# Designing a minibinder against the putative carboxypeptidase YodJ

The target is the putative carboxypeptidase YodJ from an uncultured Paraclostridium species.

Target sequence: MKFLSDTSEESRQMDEKAARALEELFQGAKKENITLLGSSAYRSYRSQVKVLNDEISSKGVNYANKYVAKPGKSEHQSGLSIDVTNESRCFDKTSLEAKWLANNAYRFGFILRYPEGKENITGYNYEPWHIRYVGKDAAKDIYERNITLEEYLNHMV

Starting binder sequence: SPREDARLELRLEYDFERLEERAYEVLTSDDPDAARRFAEIAEELERIVDAAPGIPSETLPELADFGLEALAGAPDSPAIQRFREKAREYLASQ

In silico complex, binder last:
Amino acid sequence: MKFLSDTSEESRQMDEKAARALEELFQGAKKENITLLGSSAYRSYRSQVKVLNDEISSKGVNYANKYVAKPGKSEHQSGLSIDVTNESRCFDKTSLEAKWLANNAYRFGFILRYPEGKENITGYNYEPWHIRYVGKDAAKDIYERNITLEEYLNHMV
Amino acid sequence: SPREDARLELRLEYDFERLEERAYEVLTSDDPDAARRFAEIAEELERIVDAAPGIPSETLPELADFGLEALAGAPDSPAIQRFREKAREYLASQ
């Protein structure tokens, strides 16, 4: 699995099952002449909470709040989410790579976490690069119904 | 069933992620209500740990560990004390 050279080791960490599925996704894309790269730069909330508490203990709360970076919108702390990109780093909904990902991620157990037009449900703008591992059964249901993870979990019987 | 178990674990992962976001927001804010917000987070964490006694989960031990870390510097309260006791008891039983 290939990442951009400027990503951190923490941002490259993934759950073991999700990592194997992502490798299959990248190889599936490659068979169709689509090259995808990992570009996650997110820091887990758990790691960030630990860093924050350590800074408070050593330098006080005012310093820590001023200088400790805030995490992004990442679900990275579970190791189930990743941002992907293409070689040009021009990854938006018009890119061939983004279109392939939107239509094919479910085959490998991933969903587009924040789909277009669902912002009132997810609370996030469309992110064509942000995928989340949920397993093949859930991913297929979510994709075929054109719903969000929030809707999937609220409609469970 | 394996599908129902997978959906329950996925729901737990989802809830955990939302709690992580809430905890971080309180830790990084200048909110005069921080103590109340920490207590609310502790109550939610406690409910999640209580709702799944004896159920195998890869997420619950992580959630319990996270709660202990996130609330370590919070102003003390009955809710935080109860959560710490239950989280440690749960982790010891694993």

All structures here are computed, and every gain, loss or tie in binding is a prediction rather than a measurement.

## Helix 1, helix 3 and the adjoining loop

What does R7D/E69D do to the starting binder? It is predicted to improve binding and becomes the template, the design on which further mutations are built. In helix 1, D7 still rests against target Y152 and M156 but adds a hydrogen bond to Y152, as does binder R3. In helix 3, position 69 loses its backbone hydrogen bond to target N53. The new bonds may outweigh that loss.

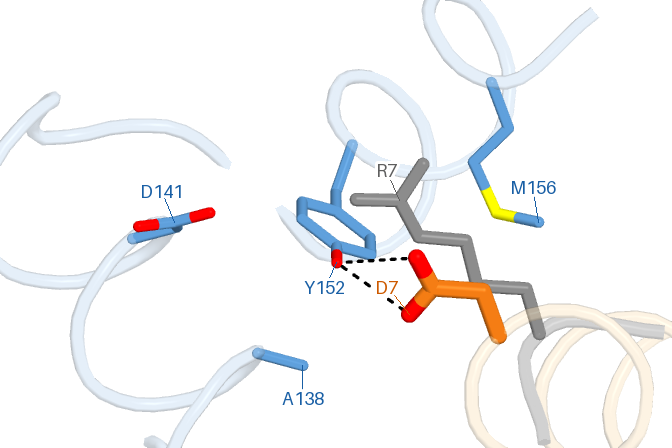
R7D is shown near target Y152 and M156, with the old side chain gray, the new one orange and target residues blue. Only one of the repeated predictions is pictured each time, with dashes for its possible hydrogen bonds; a bond that most other predictions lack is treated as absent in the text.

How does the template respond to E13Q/E62D/L63M/D69E? Predicted binding improves, and all four mutations are carried forward. In helix 1, Q13 stays against target L80 but gives up the salt bridge to R132. The three helix 3 replacements only graze the target, so the contacts do not readily explain the gain.

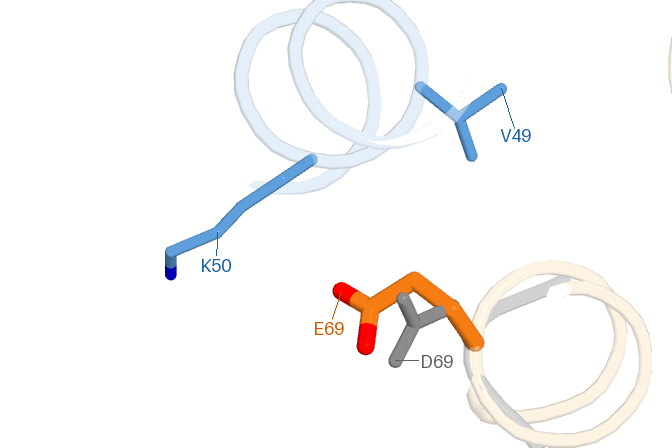
D69E is shown near target V49 and K50, with the old binder laid onto the new pose.

What follows from E58D/D65E? Binding is predicted to stay about the same, so the template stands. Loop residue 58 remains near the like charges of target D15 and E16 but loses a hydrogen bond to the E16 backbone. Position 65 loses its salt bridge to target R46. Neither bond appears essential.

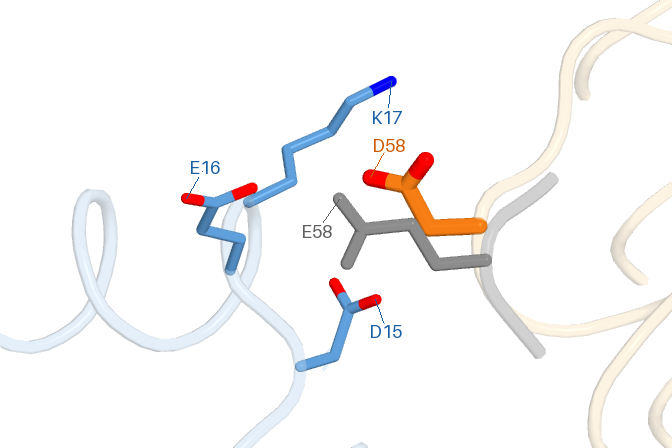
E58D is shown beside target D15, E16 and K17.

## The face of helix 1 and its neighbors

What happens with Y14L/Y24H? The pair is predicted to impair binding. Binder Y14 lies across target L149, E150 and L153 and hydrogen-bonds to E150, whereas leucine reaches only L153. H24 keeps target K70 and P71 but loses L52. Both smaller side chains cover less surface, a plausible cause.

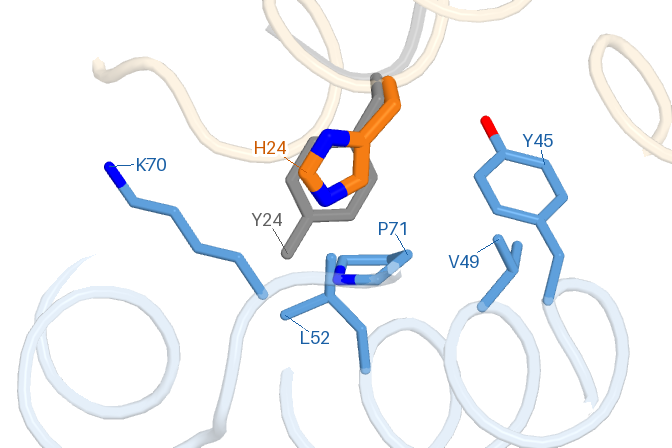
Y24H is shown among target Y45, L52, K70 and P71.

How does R11M/Y14G/R18K/F66V fare? Predicted binding is greatly impaired. Glycine abandons all the contacts of Y14, M11 loses target L153, and K18 has no lasting partner. In helix 3, V66 touches target Q77 in place of Y45, R46 and V49. Binder L10 also loses target L149 and L153, suggesting that the hydrophobic center has loosened.

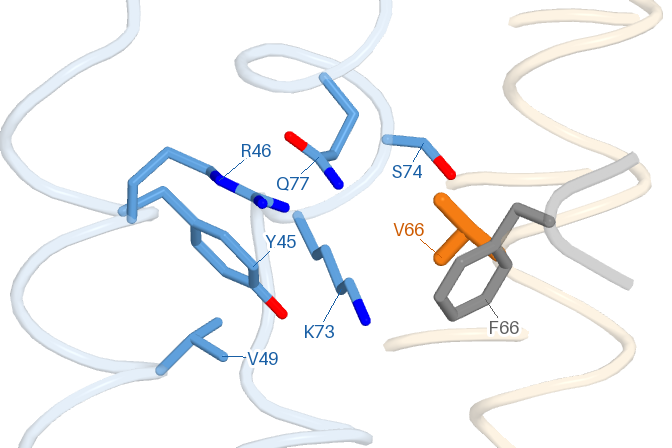
F66V is shown near target Y45, R46, V49 and Q77.

What is the effect of E20R/E58D/D65Q/F66Y? Little change in binding is predicted, and the mutations are not kept. R20 exchanges hydrogen bonds with target Y45 and S74 for contact with Q77, while Y66 exchanges its packing for a hydrogen bond to target Y42. D58 and Q65 lose their bonds to target E16 and R46, respectively. This region seems to accept alternative arrangements.

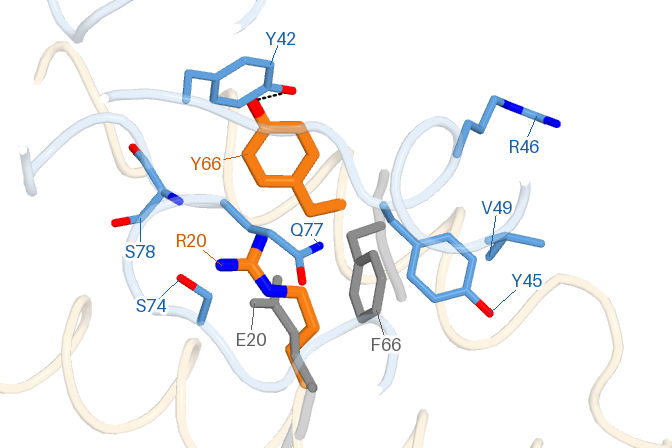
E20R and F66Y are shown with target Y42, Y45, S74 and Q77.

Where does L10I/R11M lead? It is predicted to impair binding severely. Binder L10 nestles among target V134, L149, Y152 and L153, but isoleucine reaches only V134, and the binder shifts. Branching nearer the backbone may suit this patch poorly. M11 also loses the hydrogen bond to the target L153 backbone, so either mutation could contribute.

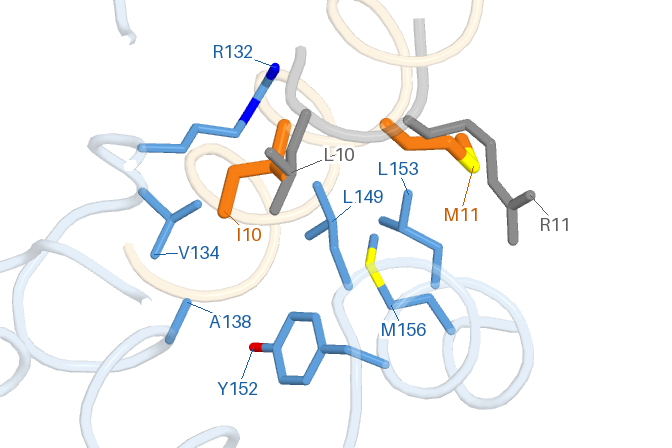
L10I and R11M are shown against target V134, L149, Y152 and L153.

And L10I/E17M/E20R/E58Q? Predicted binding suffers a large loss. I10 again retains only target V134 and the binder shifts, this time with R11 unchanged. Uncharged M17 cannot keep the salt bridge to target R132. R20 touches target Q77, and Q58 has no stable contact. Since E20R was tolerated in an earlier combination, positions 10 and 17 are likelier causes.

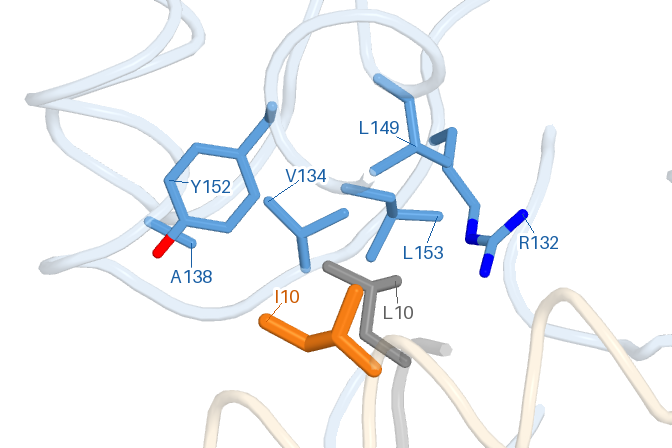
L10I is shown near target V134, L149, Y152 and L153.

What does R3Y/L10K/Q13D/E21R bring? It is predicted to impair binding drastically, and no reliable bound arrangement emerges. New contacts therefore cannot be read. Lysine would put a charge into the hydrophobic patch around binder position 10, and tyrosine cannot reproduce the salt bridge from binder R3 to target D141.

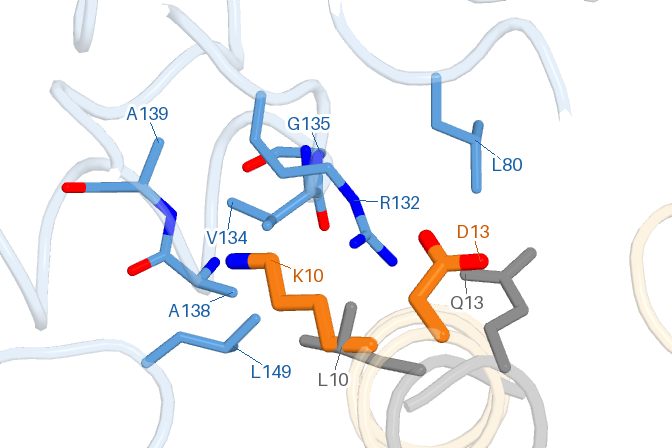
L10K and Q13D are shown near target L80, R132 and V134, with the variant laid onto the earlier design's pose.

What comes of E17K/R18W/E58K/F66W? Binding is predicted to be heavily impaired. K17 loses the salt bridge to target R132 and sits near the like charge of R113. W18 finds no regular partner, and W66 keeps target Y45 and V49 but loses R46. K58 gains a salt bridge to target E16, apparently too little to compensate.

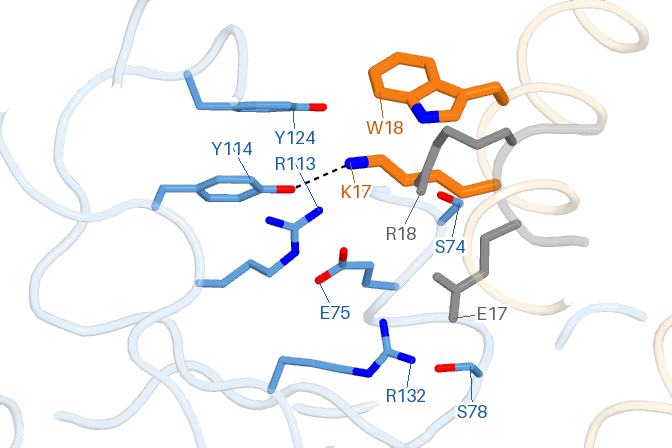
E17K and R18W are shown near target E75, R113 and R132.

## Helix 1 from its N-terminus to its polar middle

What does D7N/L8G do? Predicted binding falls sharply. The contacts at these positions do not explain it: N7 keeps the hydrogen bond to target Y152, and position 8 only brushes target M156 either way. Glycine may destabilize the helix, or the lost charge may matter.

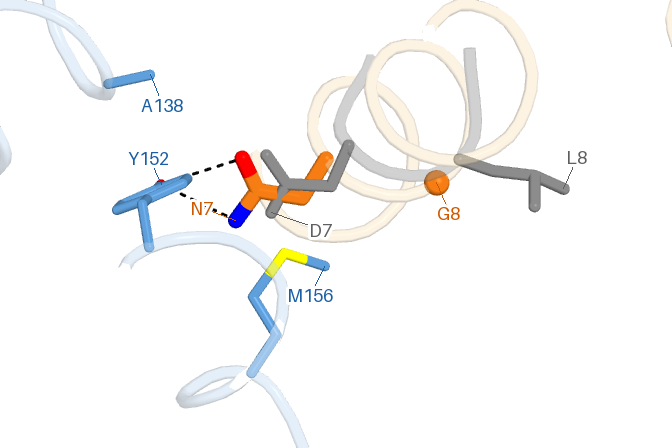
D7N and L8G are shown beside target Y152 and M156.

How does D7R/Q13E/E58D/A70V compare with the template? It is predicted to impair binding. R7 bonds to the backbone of target Y152 but no longer leans on Y152 and M156, and binder R3 loses its bond to Y152. E13 regains the salt bridge to target R132, while D58 and V70 offer little contact. The result fits a preference for aspartate at position 7, without isolating it.

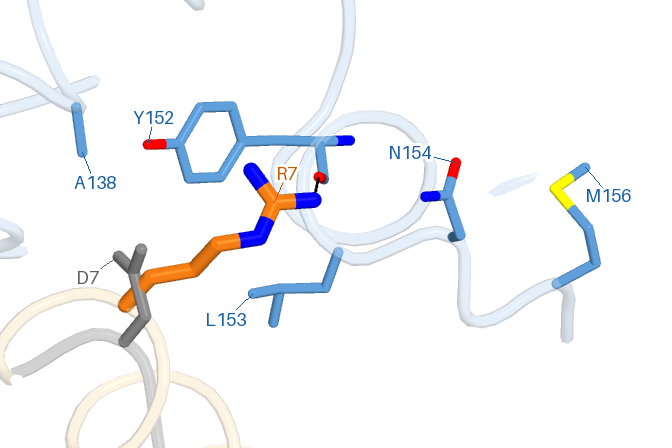
D7R is shown near target Y152, L153 and M156.

What about Y14H/E17Q? This pair is predicted to impair binding. H14 loses target L149 and the hydrogen bond to E150. Q17 hydrogen-bonds to target S74, S78 and R132 but cannot form a salt bridge. These neutral bonds seem insufficient to offset the smaller ring and missing charge.

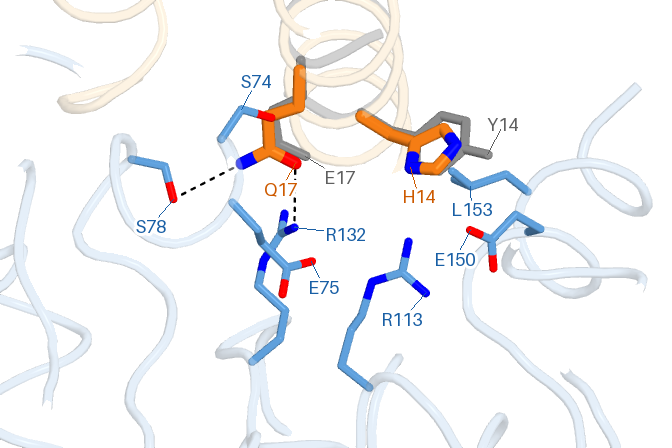
E17Q and Y14H are shown with target S78, R132, E150 and L153.

What results from Q13I/L19A? Binding is predicted to improve, and this variant becomes the template. Like glutamine, I13 sits against target L80, but its hydrophobic side chain is probably a better match. Position 19 has no persistent target contact before or after, though an indirect effect is possible. Nearby, binder E17 settles against target S78, and binder R18 gains a salt bridge to target E75.

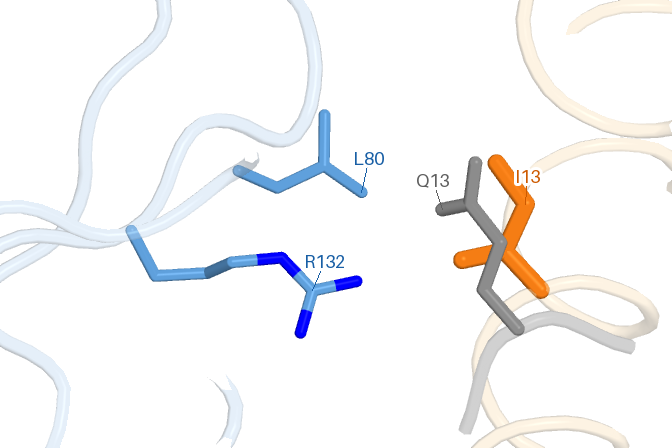
Q13I is shown beside target L80 and R132.

How does the new template take R3K/E17R? A large impairment of binding is predicted. K3 merely brushes target Y152, whereas arginine bonded to both Y152 and D141. R17 leaves target S78 and R132 for the G72 backbone, and binder R18 loses its bridge to target E75. Reversing the charge beside R132 probably contributes.

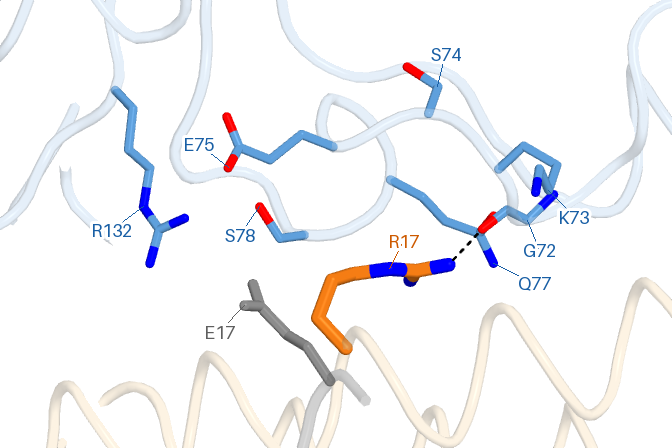
E17R is shown near target G72, E75, S78 and R132.

What happens with R3V/E25R? It is predicted to impair binding. Short, nonpolar V3 loses the contacts with target D137, D141 and Y152. Farther along helix 1, R25 loses the salt bridge that glutamate made with target K73. Each mutation removes a complementary charge, so both may matter.

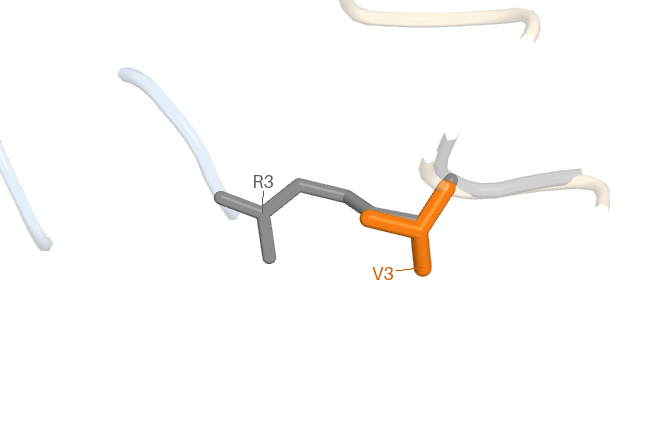
R3V is shown with the old binder laid onto the new pose and no target residue close enough to draw.

What is the outcome of E17D/E58D/T59I/F66Y? Predicted binding is impaired. D17 loses target S78 and R132 yet stays near the like charge of E75, suggesting that aspartate is too short. I59 keeps target L80 but loses the hydrogen bond to D15. D58 has no lasting contact, and Y66 moves from target S78 to Q77.

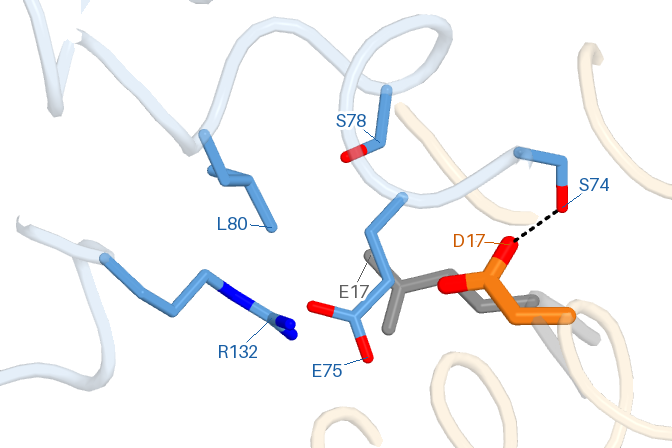
E17D is shown near target E75, S78 and R132.

Where does D7L/E21A leave the design? These mutations are predicted to impair binding. L7 touches target Y152 but loses the hydrogen bond to it and the contact with M156. A21 only grazes target G72, where glutamate lay against G72 and K73. Binder R3 also loses its bond to target Y152, hinting that positions 3 and 7 work together.

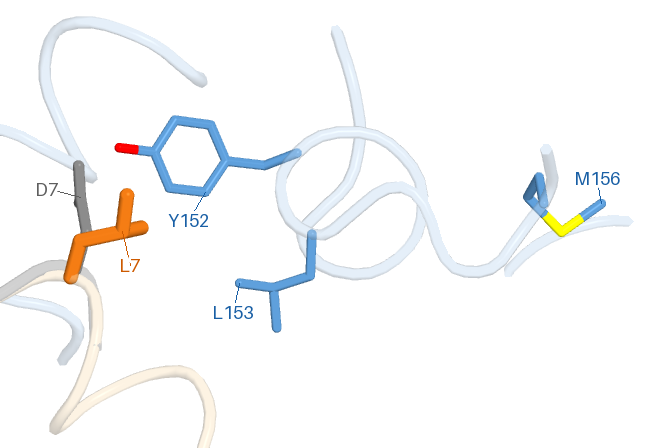
D7L is shown beside target Y152, L153 and M156.

## What this target wants from a binder

The best design comes from the Q13I/L19A round and differs from the start by R7D/E13I/L19A/E62D/L63M. Its predicted binding is far better than the starting binder's, and its interface is modelled with confidence.

Final binder sequence: SPREDADLELRLIYDFERAEERAYEVLTSDDPDAARRFAEIAEELERIVDAAPGIPSETLPDMADFGLEALAGAPDSPAIQRFREKAREYLASQ

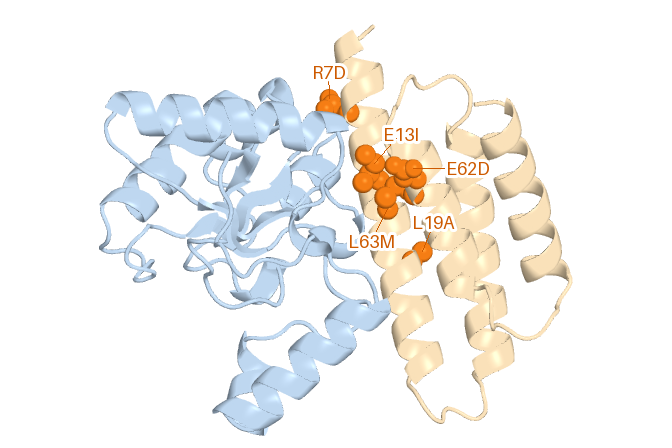
The final complex is shown with the target pale blue, the binder pale orange and side chains that differ from the start as orange spheres.

Because mutations always came in groups, individual preferences are inferences. The predictions favor an interface carried by helix 1, with a hydrophobic center: leucine at binder position 10 against target V134, L149, Y152 and L153, isoleucine at 13 against L80, and tyrosine at 14 across L149, E150 and L153.

Around that center, they favor well-matched polar side chains. Binder R3 and D7 bond to target Y152, with R3 also bridging to D141, and binder R11 bonds to the target L153 backbone. Binder E17 has the charge and length to pair with target R132, while binder R18 and E25 pair with target E75 and K73.

Binder positions 20, 58, 65 and 66 appear more tolerant. The predictions argue against isoleucine or lysine at position 10, smaller residues at 14, glycine within helix 1, and shortening, neutralizing or reversing the charge of E17.